# Nanobody mutations against U44-Liphistoxin-Lsp1a_1

The target is U44-Liphistoxin-Lsp1a_1, from Liphistius.

Target sequence: MKTLFLFLCVLLMIRQHSGAKFCTTSKDCSSQECCVQPDRAADYRQCEELGKPGDYCVLNNTPNKDGVYSGTCPCEQATICRHPCKYCFLPNCEVKENV

Starting nanobody, numbered sequentially along the chain: QVQLQESGGGLVQAGGSLRLSCAASGRTFSTGVMGWFRQAPGKEREFVAAIIWSGGRTYDADSVKGRFAISRDNAKNTVYLQMNSLKPEDTAVYYCAAAENTKRTMRESGFDYWGQGTQVTVSS

Predicted starting complex, target first:
């Protein structure tokens, strides 16, 4: 009884600790995520949230042929990666203007 | 638990060069940002340069573009600021800073760790 409960608790803690779903392509992720290879040495890919207002982003961030991004996701749909920007020193996701 | 130690500051004549170093201890960053800020007497602290740990992209403030270059030595867990064509306006205390991730790093408040600073003085 207690052994099974402890095992389930460990599994839940591992899931919370990682916080990310493994992926092969961005199709494996939710519509608010993309599949990322965290760095060149990583042999895995994981779903990460799209960039939100104020998050760092890469200008002209394009995926590889499998739809996988290197290092970081693009900005979420309502935003755009902008640099230079007022009151910032790194590229960041900003809400789009409808002008 | 992360400690940042700056070195390489000093007095230099205008037109000269210095190389600042910032050694990080306590743990190795793999997904964060390291950078340099500076504060001149009576002025607000300002951004100078940053390097994104993953991929090694660099960004410079307009005031130092073409004169300063940030770089990193992975084996030493150290970042450098190469400062060339120094001007009296570059006189300041230079601070090394680090963030564990790239969220909120568009502002100083996104940097969690700070060194104690190193003085750079550029005489005319």
């Amino acid at each position: 009884m207690k052994t099974l409960f402890l095992f389930l608790c460990v599994l839940l803690m591992i899931r919370q600790h990682s916080g990310a779903k493994f992926c092969t392509t961005s199709k494996d992720c939710s519509s608010q995520e993309c599949c990322v290879q965290p760095d060149r040495a990583a042999d895995y890919r994981q779903c990460e949230e799209l960039g939100k207002p104020g998050d760092y982003c890469v200008l002209n961030n394009t995926p590889n042929k499998d739809g996988v991004y290197s290092g970081t996701c693009p900005c979420e749909q309502a935003t755009i990666c902008r640099h230079p920007c007022k009151y910032c020193f790194l590229p960041n996701c900003e809400v789009k203007e409808n002008v | 638990q992360v400690q940042l130690q700056e070195s390489g500051g000093g007095l230099v004549q205008a037109g000269g060069s210095l190389r600042l170093s910032c050694a990080a201890s306590g743990r190795t960053f793999s997904t964060g940002v390291m950078g340099w800020f500076r504060q001149a007497p009576g002025k607000e602290r300002e951004f100078v340069a940053a390097i994104i740990w993953s991929g090694g992209r660099t960004y410079d403030a307009d005031s130092v573009k073409g004169r300063f270059a940030i770089s990193r030595d992975n084996a030493k867990n150290t970042v450098y600021l190469q400062m060339n064509s120094l001007k009296p306006e570059d006189t300041a205390v230079y601070y090394c800073a680090a963030a564990e991730n790239t969220k909120r790093t568009m502002r100083e408040s996104g940097f969690d760790y700070w060194g104690q600073g190193t003085q750079v003085t550029v005489s005319s």

All structures and binding outcomes here are computed predictions rather than measurements.

## Step 1: Ser30Arg + Thr31Ile + Trp53His

Would you keep this variant or drop it?

Prediction: Drop it; binding suffers. These binder positions in CDR1 and CDR2 make no stable target contact before or after, so contacts leave the loss unexplained. The starting design remains the current lead.

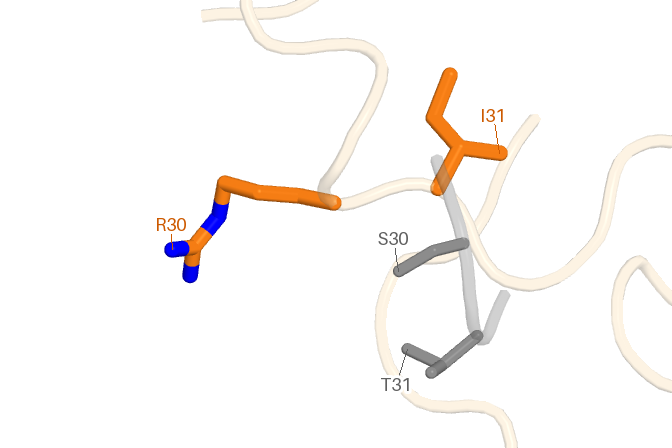
Ser30Arg and Thr31Ile, with old side chains gray and new ones orange; target residues, blue in close-ups, are too distant to appear here. Only one of the repeated predictions is pictured each time, with dashes for its possible hydrogen bonds; the description keeps to bonds found in a majority of the models.

## Step 2: Val33Pro + Arg107Tyr

What verdict would you give this pair for binding the target?

Prediction: Unfavourable; binding goes down. Binder Val33 in CDR1 only brushes target Leu90, and Arg107 in CDR3 grazes target Tyr87 and Phe89. The variant has no reliable pose, possibly because proline constrains the backbone.

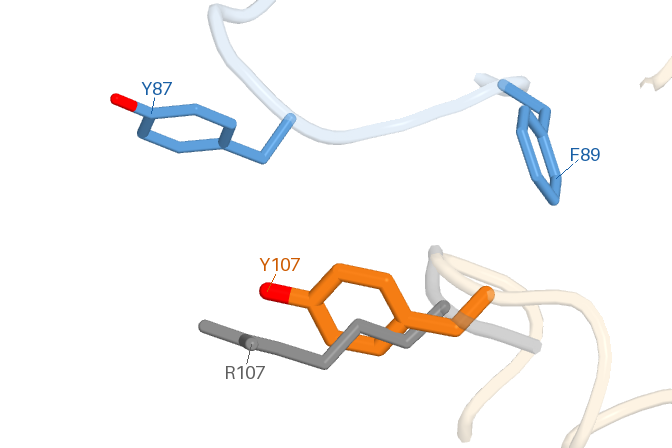
Arg107Tyr with target Tyr87 and Phe89.

## Step 3: Ile52Ala + Thr102Gly + Arg104Leu

Does this combination improve or worsen binding?

Prediction: It worsens it greatly, leaving no dependable pose. In the current lead, Ile52 (CDR2) and Thr102 (CDR3) pack against target Tyr56, with Thr102 adding a backbone hydrogen bond. Binder Arg104 skims target Gly54 and Asp55. Trimming both packing side chains may leave the tyrosine ring poorly supported.

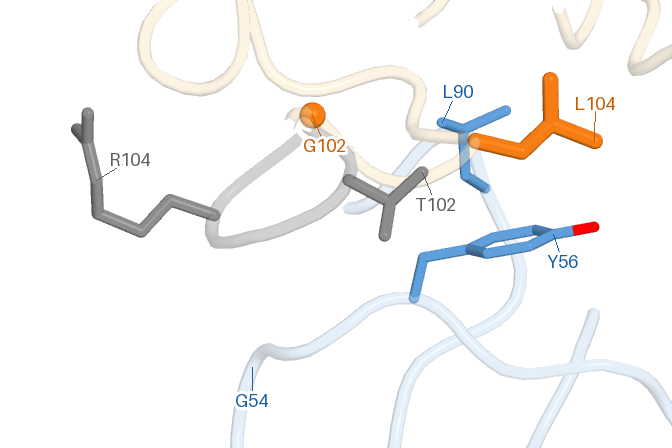
Arg104Leu and Thr102Gly on the earlier pose, with target Gly54, Tyr56 and Leu90.

## Step 4: Ser30Arg + Thr102Ala

Is binding increased, decreased or unchanged?

Prediction: Increased. Binder position 30 still has no stable contact, and Ala102 gives up threonine's hydrogen bond and most of its packing with target Tyr56. However, binder Lys103 now hydrogen-bonds to the backbones of target Tyr56 and Glu49, while binder Met106 trades target Gly54 and Asn92 for Phe89. CDR3 may sit better, though neither mutation is tested alone. Both enter the current lead.

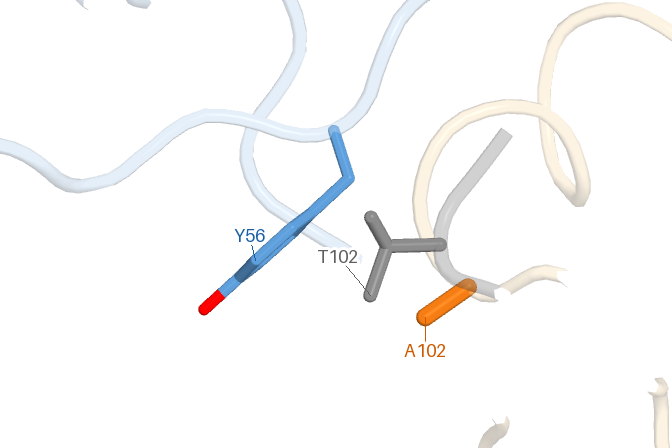
Thr102Ala with target Tyr56.

## Step 5: Phe29Ser + Ala99Leu + Arg107Tyr

Would you keep these mutations or drop them?

Prediction: Drop them; binding suffers. Binder positions 29 (CDR1) and 99 (CDR3) make no lasting contact either way. In the current lead, Arg107 forms a salt bridge with target Asp55 and a backbone hydrogen bond with Gly54. Its uncharged replacement packs against target Tyr87 and Cys88 instead, plausibly a poor exchange.

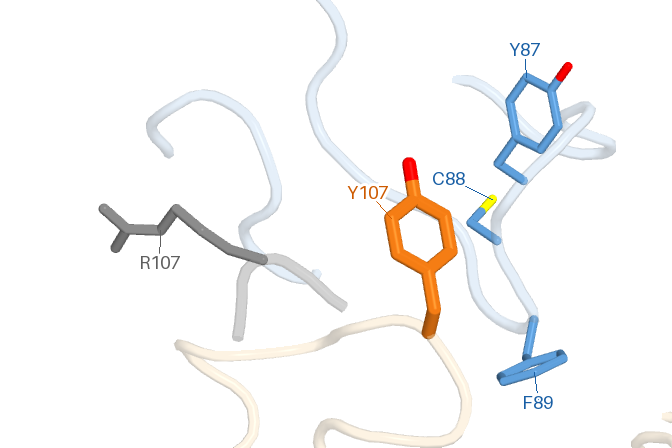
Arg107Tyr with target Tyr87, Cys88 and Phe89.

## Step 6: Trp53His + Arg107Tyr + Ser109Gly

What is your verdict on this variant?

Prediction: Unfavourable; binding goes down. Binder positions 53 and 109 (CDR3) stay out of stable contact. Binder Tyr107 forfeits arginine's links to target Gly54 and Asp55 and only grazes Phe89. Every variant containing Arg107Tyr has lost ground, which makes it a suspect, though it always has company.

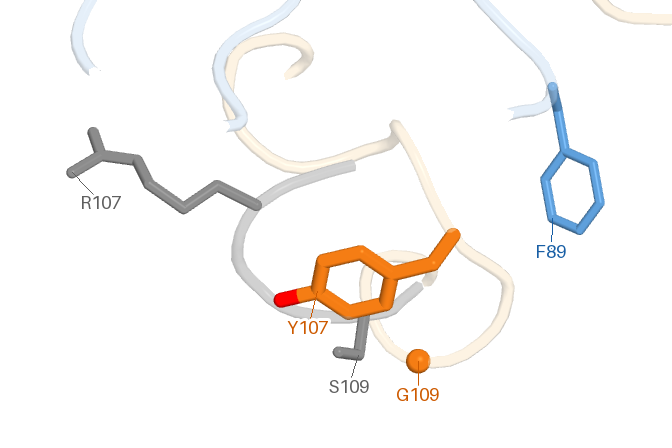
Arg107Tyr and Ser109Gly with target Phe89.

## Step 7: Phe29Ser + Thr31Ile + Trp53His

Can you tell whether these mutations improve or worsen binding?

Prediction: They worsen it sharply. None of the original side chains holds the target steadily, yet the variant finds no convincing pose. Lost contacts cannot account for this; altered loop shape might.

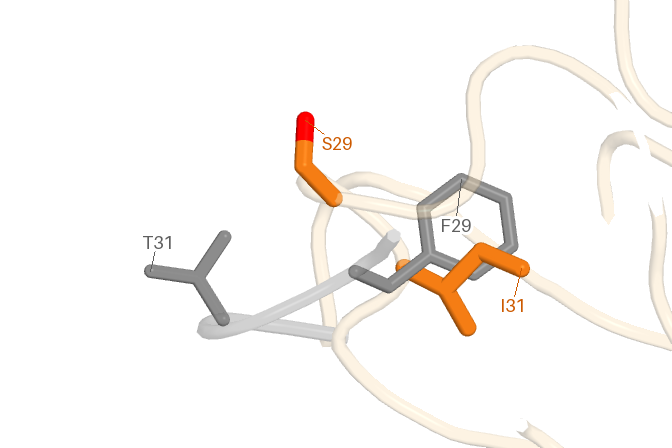
Phe29Ser and Thr31Ile on the earlier pose, with no target residue close enough to draw.

## Step 8: Phe29Ser + Gly32Leu + Ser109Gly

Classify the effect on binding as increased, decreased or unchanged.

Prediction: Increased. The pose shifts, and two previously idle CDR1 positions engage. Binder Ser29 hydrogen-bonds to target Asp39 and the Arg40 backbone and packs against Ala41. Binder Leu32 supplies a hydrophobic side chain against target Tyr56 and Gly71, while position 109 remains uninvolved.

Binder Arg27 also gains a salt bridge to target Asp39, although CDR2 loses hydrogen bonds to target Pro38 and Tyr56. Leucine may help settle CDR1 where serine can bond, but no variant separates their effects. All three mutations join the current lead.

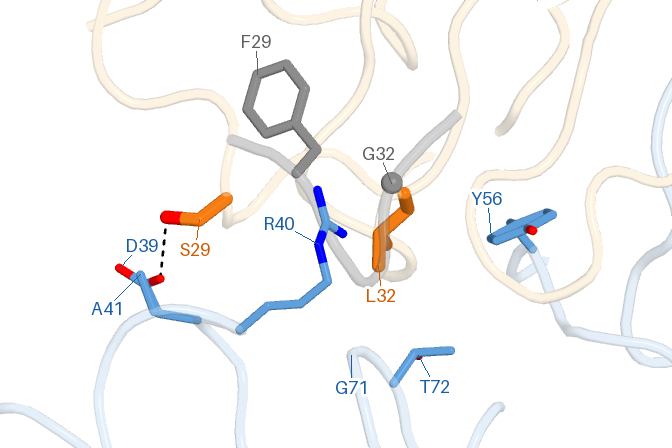
Phe29Ser and Gly32Leu with target Asp39, Arg40, Ala41, Tyr56, Gly71 and Thr72.

## Step 9: Thr31Trp + Ile52Leu + Tyr59Trp

Is this variant one to keep or drop?

Prediction: Drop it; binding suffers badly, and no reliable pose emerges. In the current lead, Thr31 makes a backbone hydrogen bond with target Arg40, Ile52 packs against target Tyr56, and Tyr59 (CDR2) rests on target His83, Leu90 and Pro91. Two bulky tryptophans may crowd these sites.

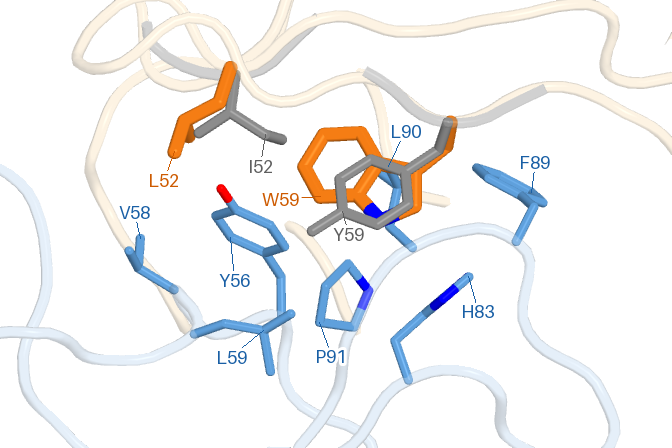
Tyr59Trp and Ile52Leu on the earlier pose, with target residues including Tyr56, His83, Leu90 and Pro91.

## Step 10: Thr31Ile + Trp53His

What verdict would you give these two mutations?

Prediction: Strongly unfavourable; binding falls steeply. Binder Thr31 hydrogen-bonds to target Arg40 and Trp53 packs against it, but neither replacement keeps hold. The pose moves, and binder residues 27 to 29 lose bonds to target Asp39 and Arg40. In this setting, the pair appears to dislodge CDR1.

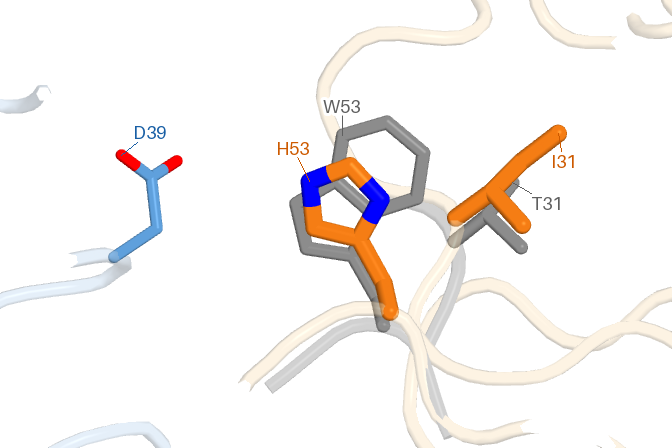
Trp53His and Thr31Ile with target Asp39.

## Step 11: Thr31Ile + Trp53His + Ala99Leu

Does this set improve or worsen binding?

Prediction: It improves it greatly. Binder Ile31 retains the backbone hydrogen bond with target Arg40, and His53 both packs against that arginine and hydrogen-bonds to it. Binder Leu99 reaches target Tyr56, where alanine made no stable contact.

Only Ala99Leu distinguishes this variant from step 10, so it makes the difference here. Its hydrophobic packing probably steadies a pose in which the other two fit. It brings no such rescue in step 5, so context evidently matters. All three mutations enter the current lead.

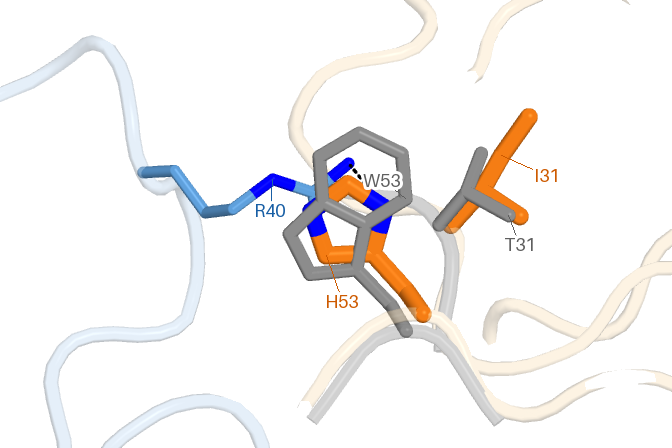
Trp53His and Thr31Ile with target Arg40.

## Step 12: Thr28Val + Ser29Lys + Lys103Gly

Is binding increased, decreased or unchanged with this trio?

Prediction: Greatly decreased. Binder Val28 loses threonine's backbone hydrogen bond with target Arg40, and the long Lys29 merely brushes target Pro38 and Asp39 in place of serine's bonds. Binder Gly103 surrenders lysine's salt bridge to target Asp55 and its hydrogen bonds to the Glu49 and Leu50 backbone. Weakening both CDR1 and CDR3 probably explains the fall.

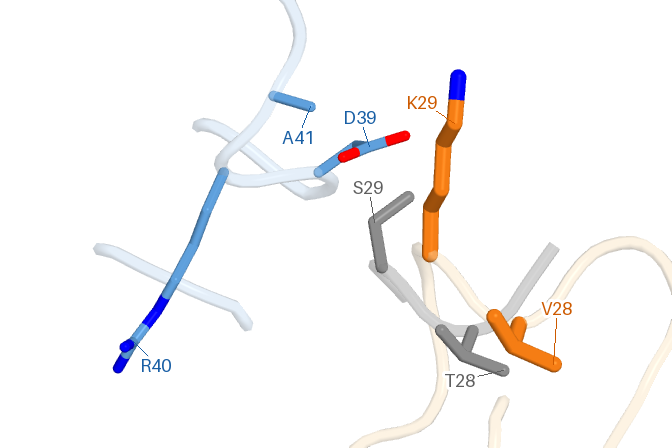
Ser29Lys and Thr28Val with target Asp39, Arg40 and Ala41.

## Step 13: Ser29Pro + Tyr59Asp

Would you keep or drop this pair?

Prediction: Drop it; binding suffers severely, with no dependable pose. Proline lacks both the hydroxyl and the backbone NH available to binder Ser29 beside target Asp39 and Arg40. Aspartate replaces the binder's Tyr59 ring with a small charged group, probably ill suited to target Leu90 and Pro91.

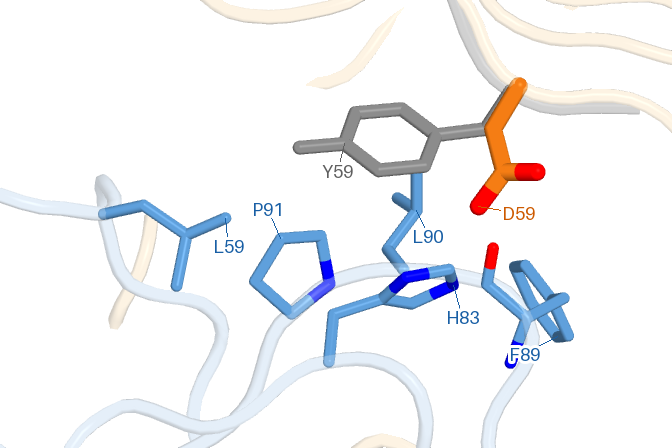
Tyr59Asp on the earlier pose, with target Leu59, His83, Phe89, Leu90 and Pro91.

## Step 14: Ser29Gln + Arg30Thr + Tyr59His

How would you judge this combination for binding?

Prediction: Very unfavourable; binding drops far, and the pose is uncertain. Glutamine may be too long for the site binder Ser29 occupies. Threonine probably cannot match binder Arg30, which packs against target Pro38 and Asp39 and hydrogen-bonds to Tyr44. Histidine offers less hydrophobic surface than binder Tyr59. Any of these could contribute.

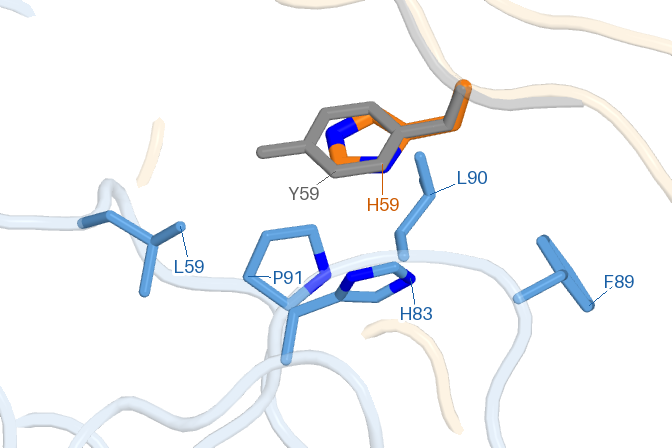
Tyr59His on the earlier pose, with target Leu59, His83, Phe89, Leu90 and Pro91.

## Step 15: Ser29Ala + Ile52Leu + Lys103Tyr

Do these mutations improve or worsen binding?

Prediction: They worsen it markedly. Binder Ala29 keeps the backbone bonds with target Arg40 but, lacking a hydroxyl, loses the bond to Asp39. Binder Leu52 packs against target Tyr56 as isoleucine does, whereas Tyr103 loses lysine's salt bridge and hydrogen bonds. The missing polar contacts seem the likelier cause.

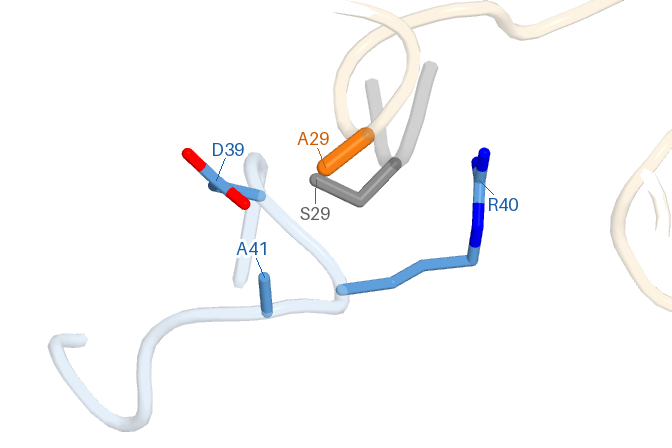
Ser29Ala with target Asp39, Arg40 and Ala41.

## Step 16: Ser29Thr + Lys103Asp

Classify this pair's effect on binding as increased, decreased or unchanged.

Prediction: Greatly decreased. Binder Thr29 retains a hydroxyl yet only grazes target Pro38 and Asp39, perhaps because its extra methyl fits poorly. Binder Asp103 makes no stable contact, and its negative charge may repel target Asp55, lysine's former partner. Neighbouring binder Ala102 also lets go of target Tyr56.

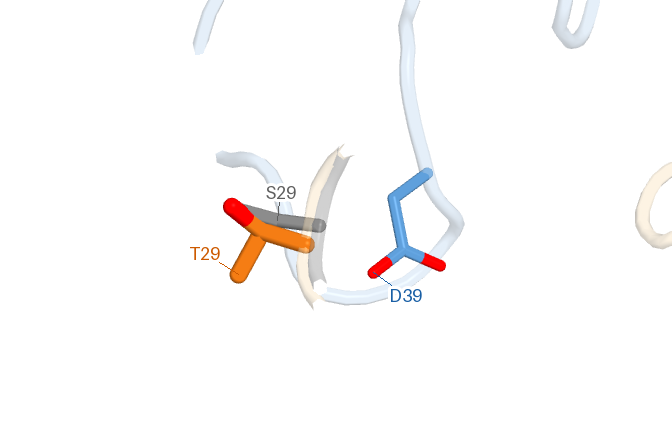
Ser29Thr with target Asp39.

## The final design

The best design is the step 11 variant, carrying Phe29Ser + Ser30Arg + Thr31Ile + Gly32Leu + Trp53His + Ala99Leu + Thr102Ala + Ser109Gly. It is predicted to bind far better than the start, with a confidently modelled interface.

Final sequence: QVQLQESGGGLVQAGGSLRLSCAASGRTSRILVMGWFRQAPGKEREFVAAIIHSGGRTYDADSVKGRFAISRDNAKNTVYLQMNSLKPEDTAVYYCAALENAKRTMREGGFDYWGQGTQVTVSS

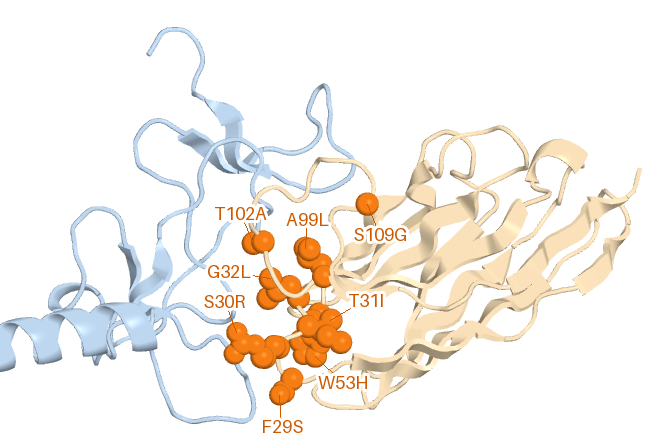
The final complex, with the target pale blue, the binder pale orange and side chains that differ from the start as orange spheres.

## What this target wants from a binder

The predictions favor hydrophobic packing around target Tyr56, supplied by binder Leu32, Val33, Ile52, Leu99 and Ala102. Target Phe89, Leu90 and Pro91 form another nonpolar patch, covered by binder Tyr59, Met106, Phe111 and the framework residues Phe37 and Phe47.

At the target loop from Pro38 to Ala41, they favor a small hydrogen-bonding serine at binder position 29, flanked by Arg27 and Arg30. The CDR1 backbone and binder His53 hold target Arg40. In CDR3, they favor positively charged Lys103 against target Asp55 and the Glu49 and Leu50 backbone.

The predictions argue against replacing binder Ser29, Tyr59 or Lys103, against tyrosine at 107, and against using Ile31 and His53 without Leu99. Most of these warnings rest on combined mutations, so individual blame remains an inference.